A methionine sits in the middle of this site, on a helix of the target, a bacterial transcriptional regulator. A minibinder covers that helix and a neighboring strand.

Target sequence: MKARIGVMSEDLIRRHMTSVAAGNISHSKYLPTFWFTSLDEVSKLLCNENIELMLLMSREKPENLAELADISGHNTRKLSRTLHLLSSKGFIQIEKKDNTSRPVALFTDFEIILGKELEDTLQERYCA

Starting binder: SLSKEEINAVIFMKALEKKDFDLNKFYHFLLSEDGEKMIKMLKEKKPEEIDEIFKEYDKELNQ

Predicted starting complex, target first:
């Protein structure tokens, strides 16, 4: 599953979301589904360690935090903090199953889009 | 009283004005089934009707 990530000014992202909410534009499979205001934000969240963690989750399918900690070699407290961050940003899901919480990676592939073409696309779609 | 779609619309629009707005959380809401229902409701209403929804929400909040 691929995550499409756009890096764009907050002002343009907010205007895009307003236009979508008003029904003036429809979702396009070519537009990002995740938005960040800087590449630094993207790299802090999707650092090599966190990407490798999501790949490990997809491959090994651990049943709980303790199993993931064992497989990954991370301490449980740091791991829980990382998982909550990734979950809050929509990159993993925590599944409840029989008194356990199973962390599930939602994406294993990432496309990062930024620059003038994206900016022009957003301005054209909601100004036209 | 206000419908779920009407309440969601007010909450969403008011959240957009906040400085620490969680962009991805609300964007994913827009793409969800509840968000689609909200968008459909908003497209069917006149601007005057939308203003009335905001007024009714604020009135209930101030009680």

All structures and binding effects here are computed estimates that only experiments could confirm. Each candidate mutates the working design, the best binder so far, which is initially the starting sequence. Residues belong to the binder unless marked as the target's.

Does A15→I + Y27→F compromise binding? A15 grazes target R14, while Y27 hydrogen-bonds to target H16 and lies against target M17, T33 and W35.

Yes, predicted binding suffers. The candidate cannot be placed reliably, so its contacts are unknown. Losing the tyrosine hydroxyl may matter, but so may the added bulk at 15.

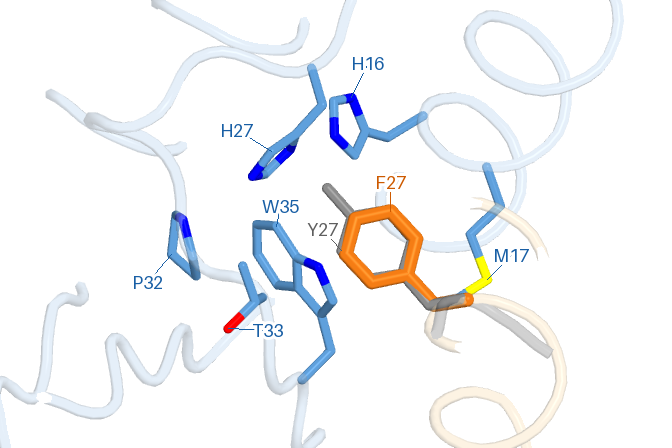
Y27→F near target H16, M17, T33 and W35, with the old side chain gray, the new one orange and target residues blue. In every panel, a dashed line is a polar contact in that particular model; the text counts only contacts that most of the models share.

Is F21→V, at a loop residue resting on target R14 and M17, an upgrade?

Yes, it is a predicted upgrade, and it is kept. Valine only brushes target R14, but K19 gains a backbone hydrogen bond to that arginine, and L23 now meets target E10 and R14. The smaller side chain may let its neighbors settle closer.

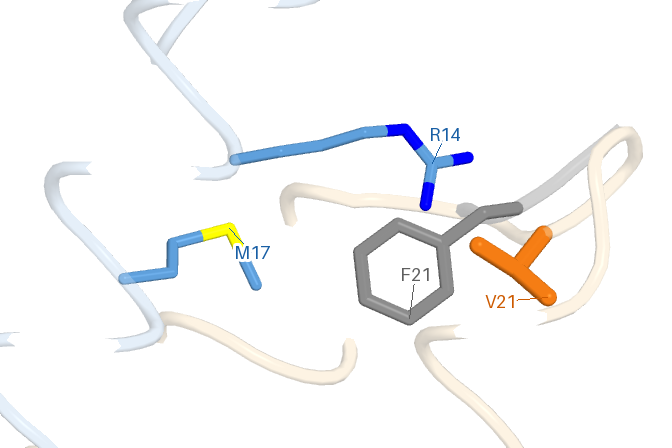
F21→V beside target R14 and M17.

Does L31→Q + L42→V give better affinity? L31 leans on target H27 and T33, and L42 just reaches target A21.

No, computed affinity is far poorer, and no dependable pose emerges. Making a nonpolar contact polar at 31 could be costly, though this pair cannot separate the two effects.

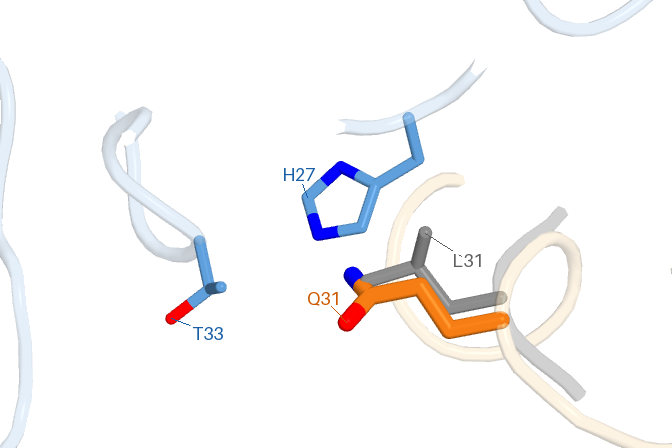
L31→Q beside target H27 and T33.

Is E17→K, at a first-helix position without steady target contact, better, worse or the same?

Better, by prediction, and it joins the working design. Lysine only skims target R14, so contacts do not explain the gain from this charge reversal.

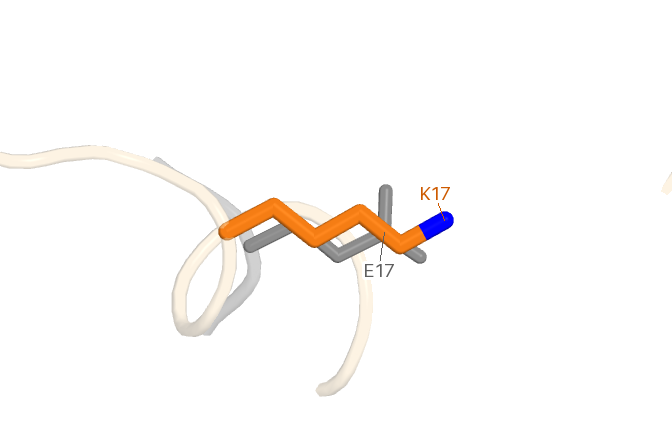
E17→K, with no target residue near enough to draw.

If the binder carried N24→T + L42→V, would binding strengthen? N24 lies against target F34 and W35 and hydrogen-bonds to the latter's backbone; L42 grazes target A21.

Yes, it is expected to strengthen, and both mutations stay. Threonine keeps the hydrogen bond and the contact with target F34, while valine meets target A22. H28 gains packing against target T33, though F12, L23 and K43 lose contacts. Short, branched side chains may fit well here, but neither earns the credit alone. Since V42 is tolerated, suspicion for the earlier setback shifts toward L31→Q.

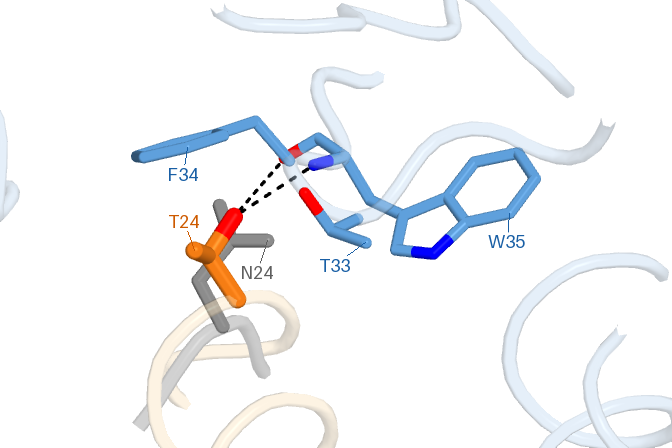
N24→T beside target T33, F34 and W35.

Does F26→L + H28→Q compromise binding? F26 brushes target M17; H28 rests on target T33 and F34 and hydrogen-bonds to the former's backbone.

No, it is a predicted improvement, and both are carried forward. Leucine settles against target M17, and glutamine preserves the hydrogen bond. L16 gains packing with target R14, and K25 bonds to the backbone of target S88. Leucine may fit the methionine better than a rigid ring does, although either mutation could be responsible.

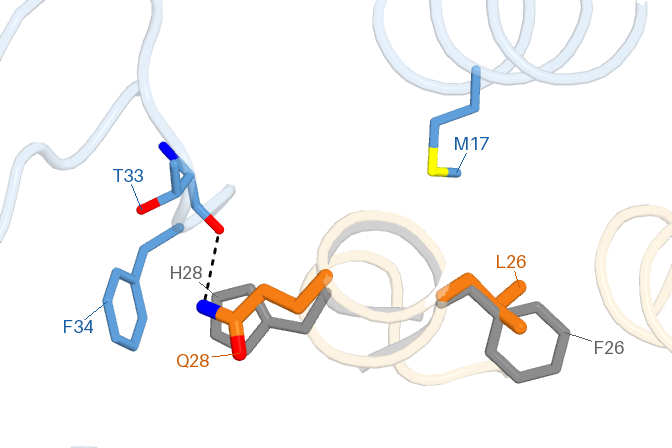
F26→L + H28→Q near target M17, T33 and F34.

Is Q28→K + L31→E an upgrade, given that Q28 bonds to the backbone of target T33 and L31 covers target H27 and T33?

No, it is a large predicted downgrade. Lysine touches target F34 without the hydrogen bond, glutamate retains only target H27, and K25 loses its bond. Charged groups may be poor substitutes at one or both positions.

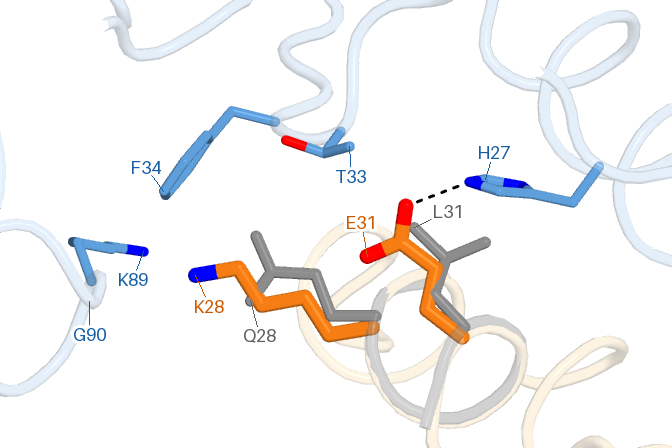
Q28→K + L31→E near target H27, T33, F34 and K89.

Does K18→V + L30→T give better affinity? K18 bonds through its backbone to target R14, and L30 nestles against target M17, V20 and A21.

No, modelled affinity is far poorer. Valine keeps the backbone bond, but threonine reaches only target V20. A shorter, more polar residue on this hydrophobic patch is the likelier cause, though it is not tested alone.

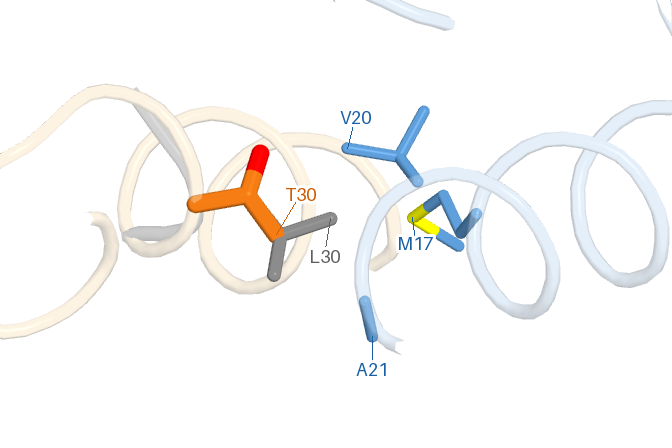
L30→T beside target M17, V20 and A21.

Is I39→L, where the third helix meets target V20 and A21, better, worse or the same?

Far worse, in the prediction. Leucine touches the same residues, but L26 loses contact with target M17. The two side chains differ only in branching, so shape probably matters, perhaps by positioning the neighboring helix.

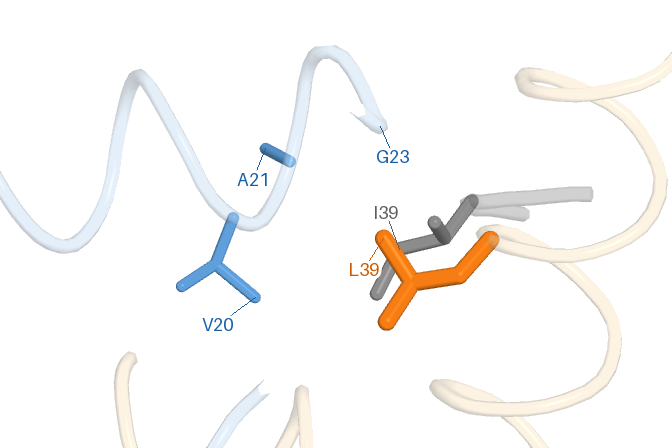
I39→L beside target V20, A21 and G23.

Would binding strengthen with L23→H + I39→F? L23 lies across target I13, R14 and M17, and I39 across target V20 and A21.

No, it is expected to weaken sharply. Histidine contacts target E10 and I13, phenylalanine keeps only target A21, and F12 and L16 lose packing against the target helix. Either ring could be prying the surfaces apart.

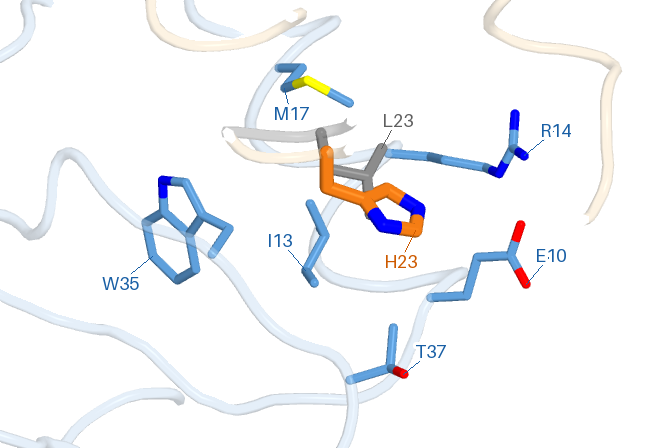
L23→H near target E10, I13, R14 and M17.

Does T24→D + K43→L compromise binding? T24 touches target F34 and bonds to the backbone of target W35, while K43 skims target A22 and G23.

Yes, predicted binding falls heavily. Aspartate merely grazes target W35 and K89, and its hydrogen bond is gone, as are those from K25 to target S88 and Y27 to target H16. Leucine meets target G23, and other packing appears, without compensating. Aspartate's charged side chain cannot donate a hydrogen bond as asparagine and threonine can, which may explain the loss.

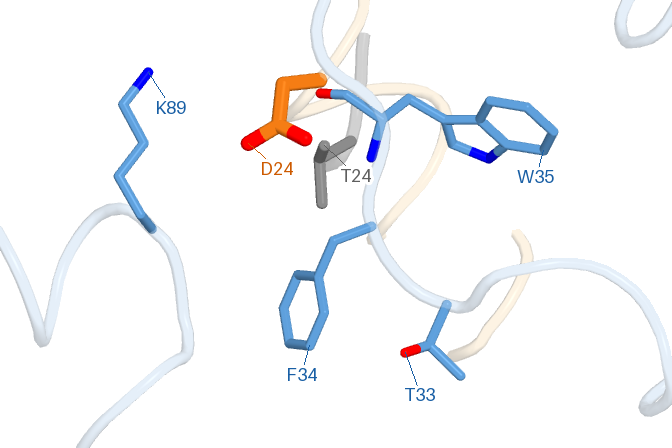
T24→D near target T33, F34, W35 and K89.

Is Q28→L an upgrade over the glutamine that bonds to the backbone of target T33?

No, it is a computed downgrade. Leucine hardly reaches that threonine and K25 loses its bond, although F12 regains target M17. This position seems to prefer a neutral hydrogen-bonding side chain.

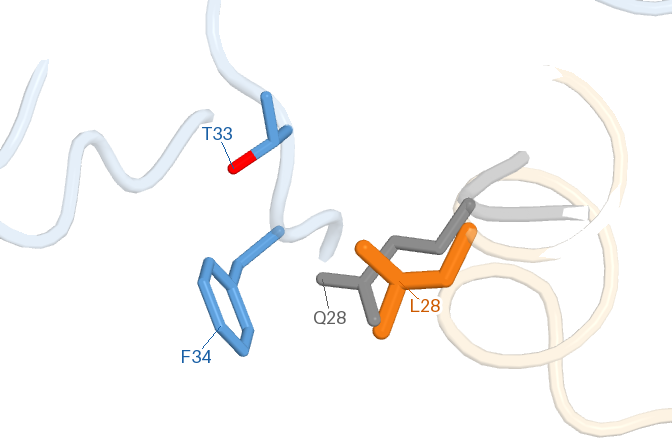
Q28→L beside target T33 and F34.

Does I39→Q, replacing the isoleucine against target V20 and A21, give better affinity?

No, predicted affinity is poorer. Glutamine keeps both contacts, and Q28 adds one with target F34. Burying an amide may carry a cost, yet leucine fares worse still, so hydrophobicity alone cannot explain the preference for isoleucine.

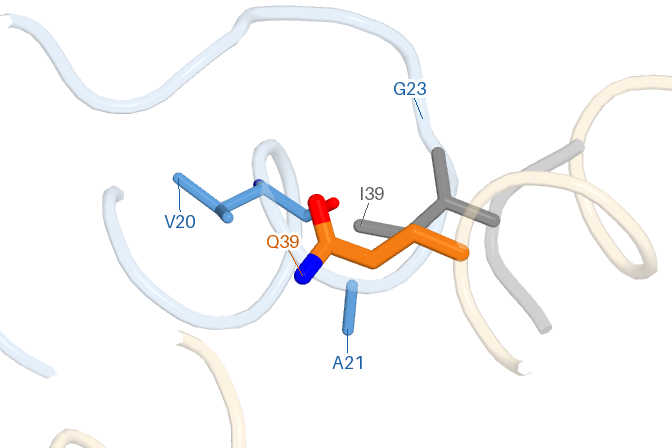
I39→Q beside target V20, A21 and G23.

Is D22→Y, at a loop residue lightly touching target S88 and K89, better, worse or the same?

About the same, as computed, so D22 stays. Tyrosine lies along target K89 and bonds to its backbone, while K25 loses its bond to target S88. Gain and loss may cancel.

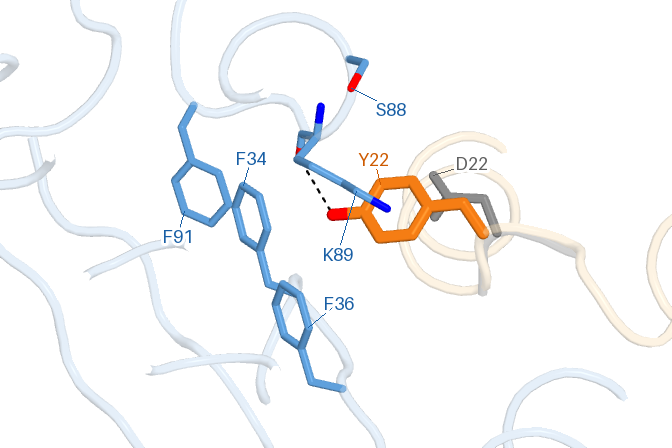
D22→Y near target F34, F36, S88, K89 and F91.

If the binder carried Y27→L + L30→V, would binding strengthen? Y27 hydrogen-bonds to target H16 and H27 and also contacts target M17, T33 and W35; L30 covers target M17, V20 and A21.

No, it is predicted to weaken greatly. Leucine loses both histidines, valine only brushes target V20, and L16, T24 and K25 shed contacts. The smaller side chains probably underfill the center of the interface, though their shares of the loss are unknown.

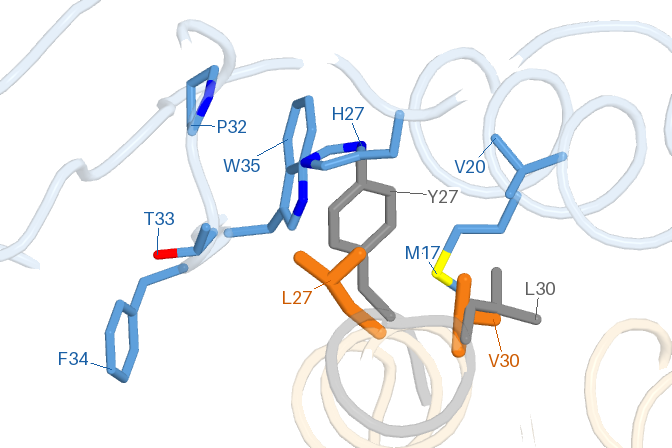
Y27→L + L30→V near target M17, V20, H27, T33 and W35.

Does K19→Y, at a loop lysine grazing target E10 and R14, compromise binding?

Yes, severely, according to the prediction. Tyrosine finds no lasting contact, and L16 loses packing with target R14, while L23 gains target E10. Lysine's charge may complement that glutamate, but contacts alone do not account for so large a drop.

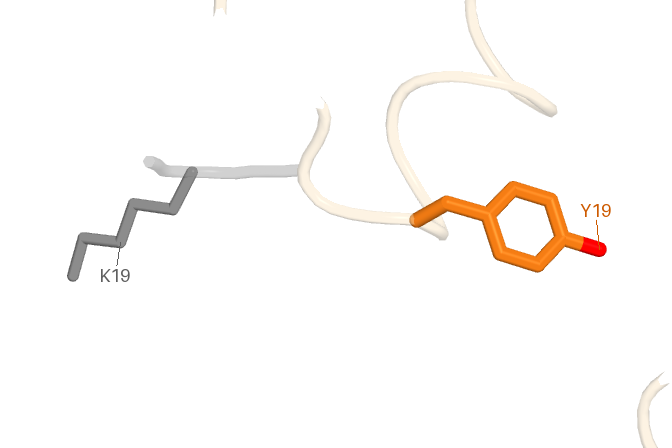
K19→Y, with the old binder laid onto the new pose and no target residue near enough to draw.

Is L2→M + I39→L an upgrade? L2 has no steady contact with the target, whereas I39 sits on target V20 and A21.

No, it is a steep predicted downgrade. Methionine remains uninvolved, leucine keeps both contacts, and L26 again loses target M17. This mirrors I39→L alone, making that mutation the probable cause.

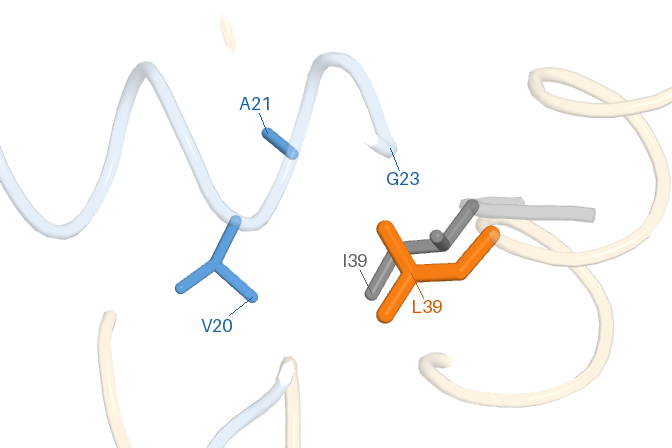
I39→L beside target V20, A21 and G23.

The best design of the series carries E17→K + F21→V + N24→T + F26→L + H28→Q + L42→V. Its predicted binding is far better than the starting binder's, and its interface is modelled with confidence.

Final sequence: SLSKEEINAVIFMKALKKKDVDLTKLYQFLLSEDGEKMIKMVKEKKPEEIDEIFKEYDKELNQ

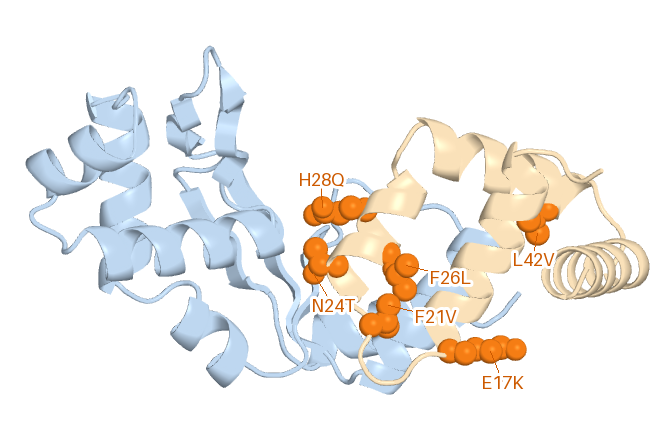
The final complex, with the target pale blue, the binder pale orange and side chains that differ from the start as orange spheres.

What does this target want from a binder? The predictions favor closely fitted nonpolar side chains along the target helix bearing I13, M17, V20 and A21. The binder supplies F12, L16, L23, L26, L30, I39 and V42, and the evidence for an exact shape is clearest for isoleucine at 39. Alongside them, the predictions favor a tyrosine at 27 that reaches both target histidines, leucine at 31, and neutral hydrogen-bonding residues at 24 and 28 for the backbone of target W35 and T33. K25 bonds to the backbone of target S88, while the backbones of L16 and K18 hold target R14. Nearby, the preference is for lysines at 17 and 19 and valine over phenylalanine at 21.

The predictions argue against leucine or glutamine at 39, leucine at 28 and tyrosine at 19. Less directly, through paired mutations, they also discourage shrinking 27 or 30, placing rings at 23 or 39, making 31 polar, and putting charges at 24 or 28.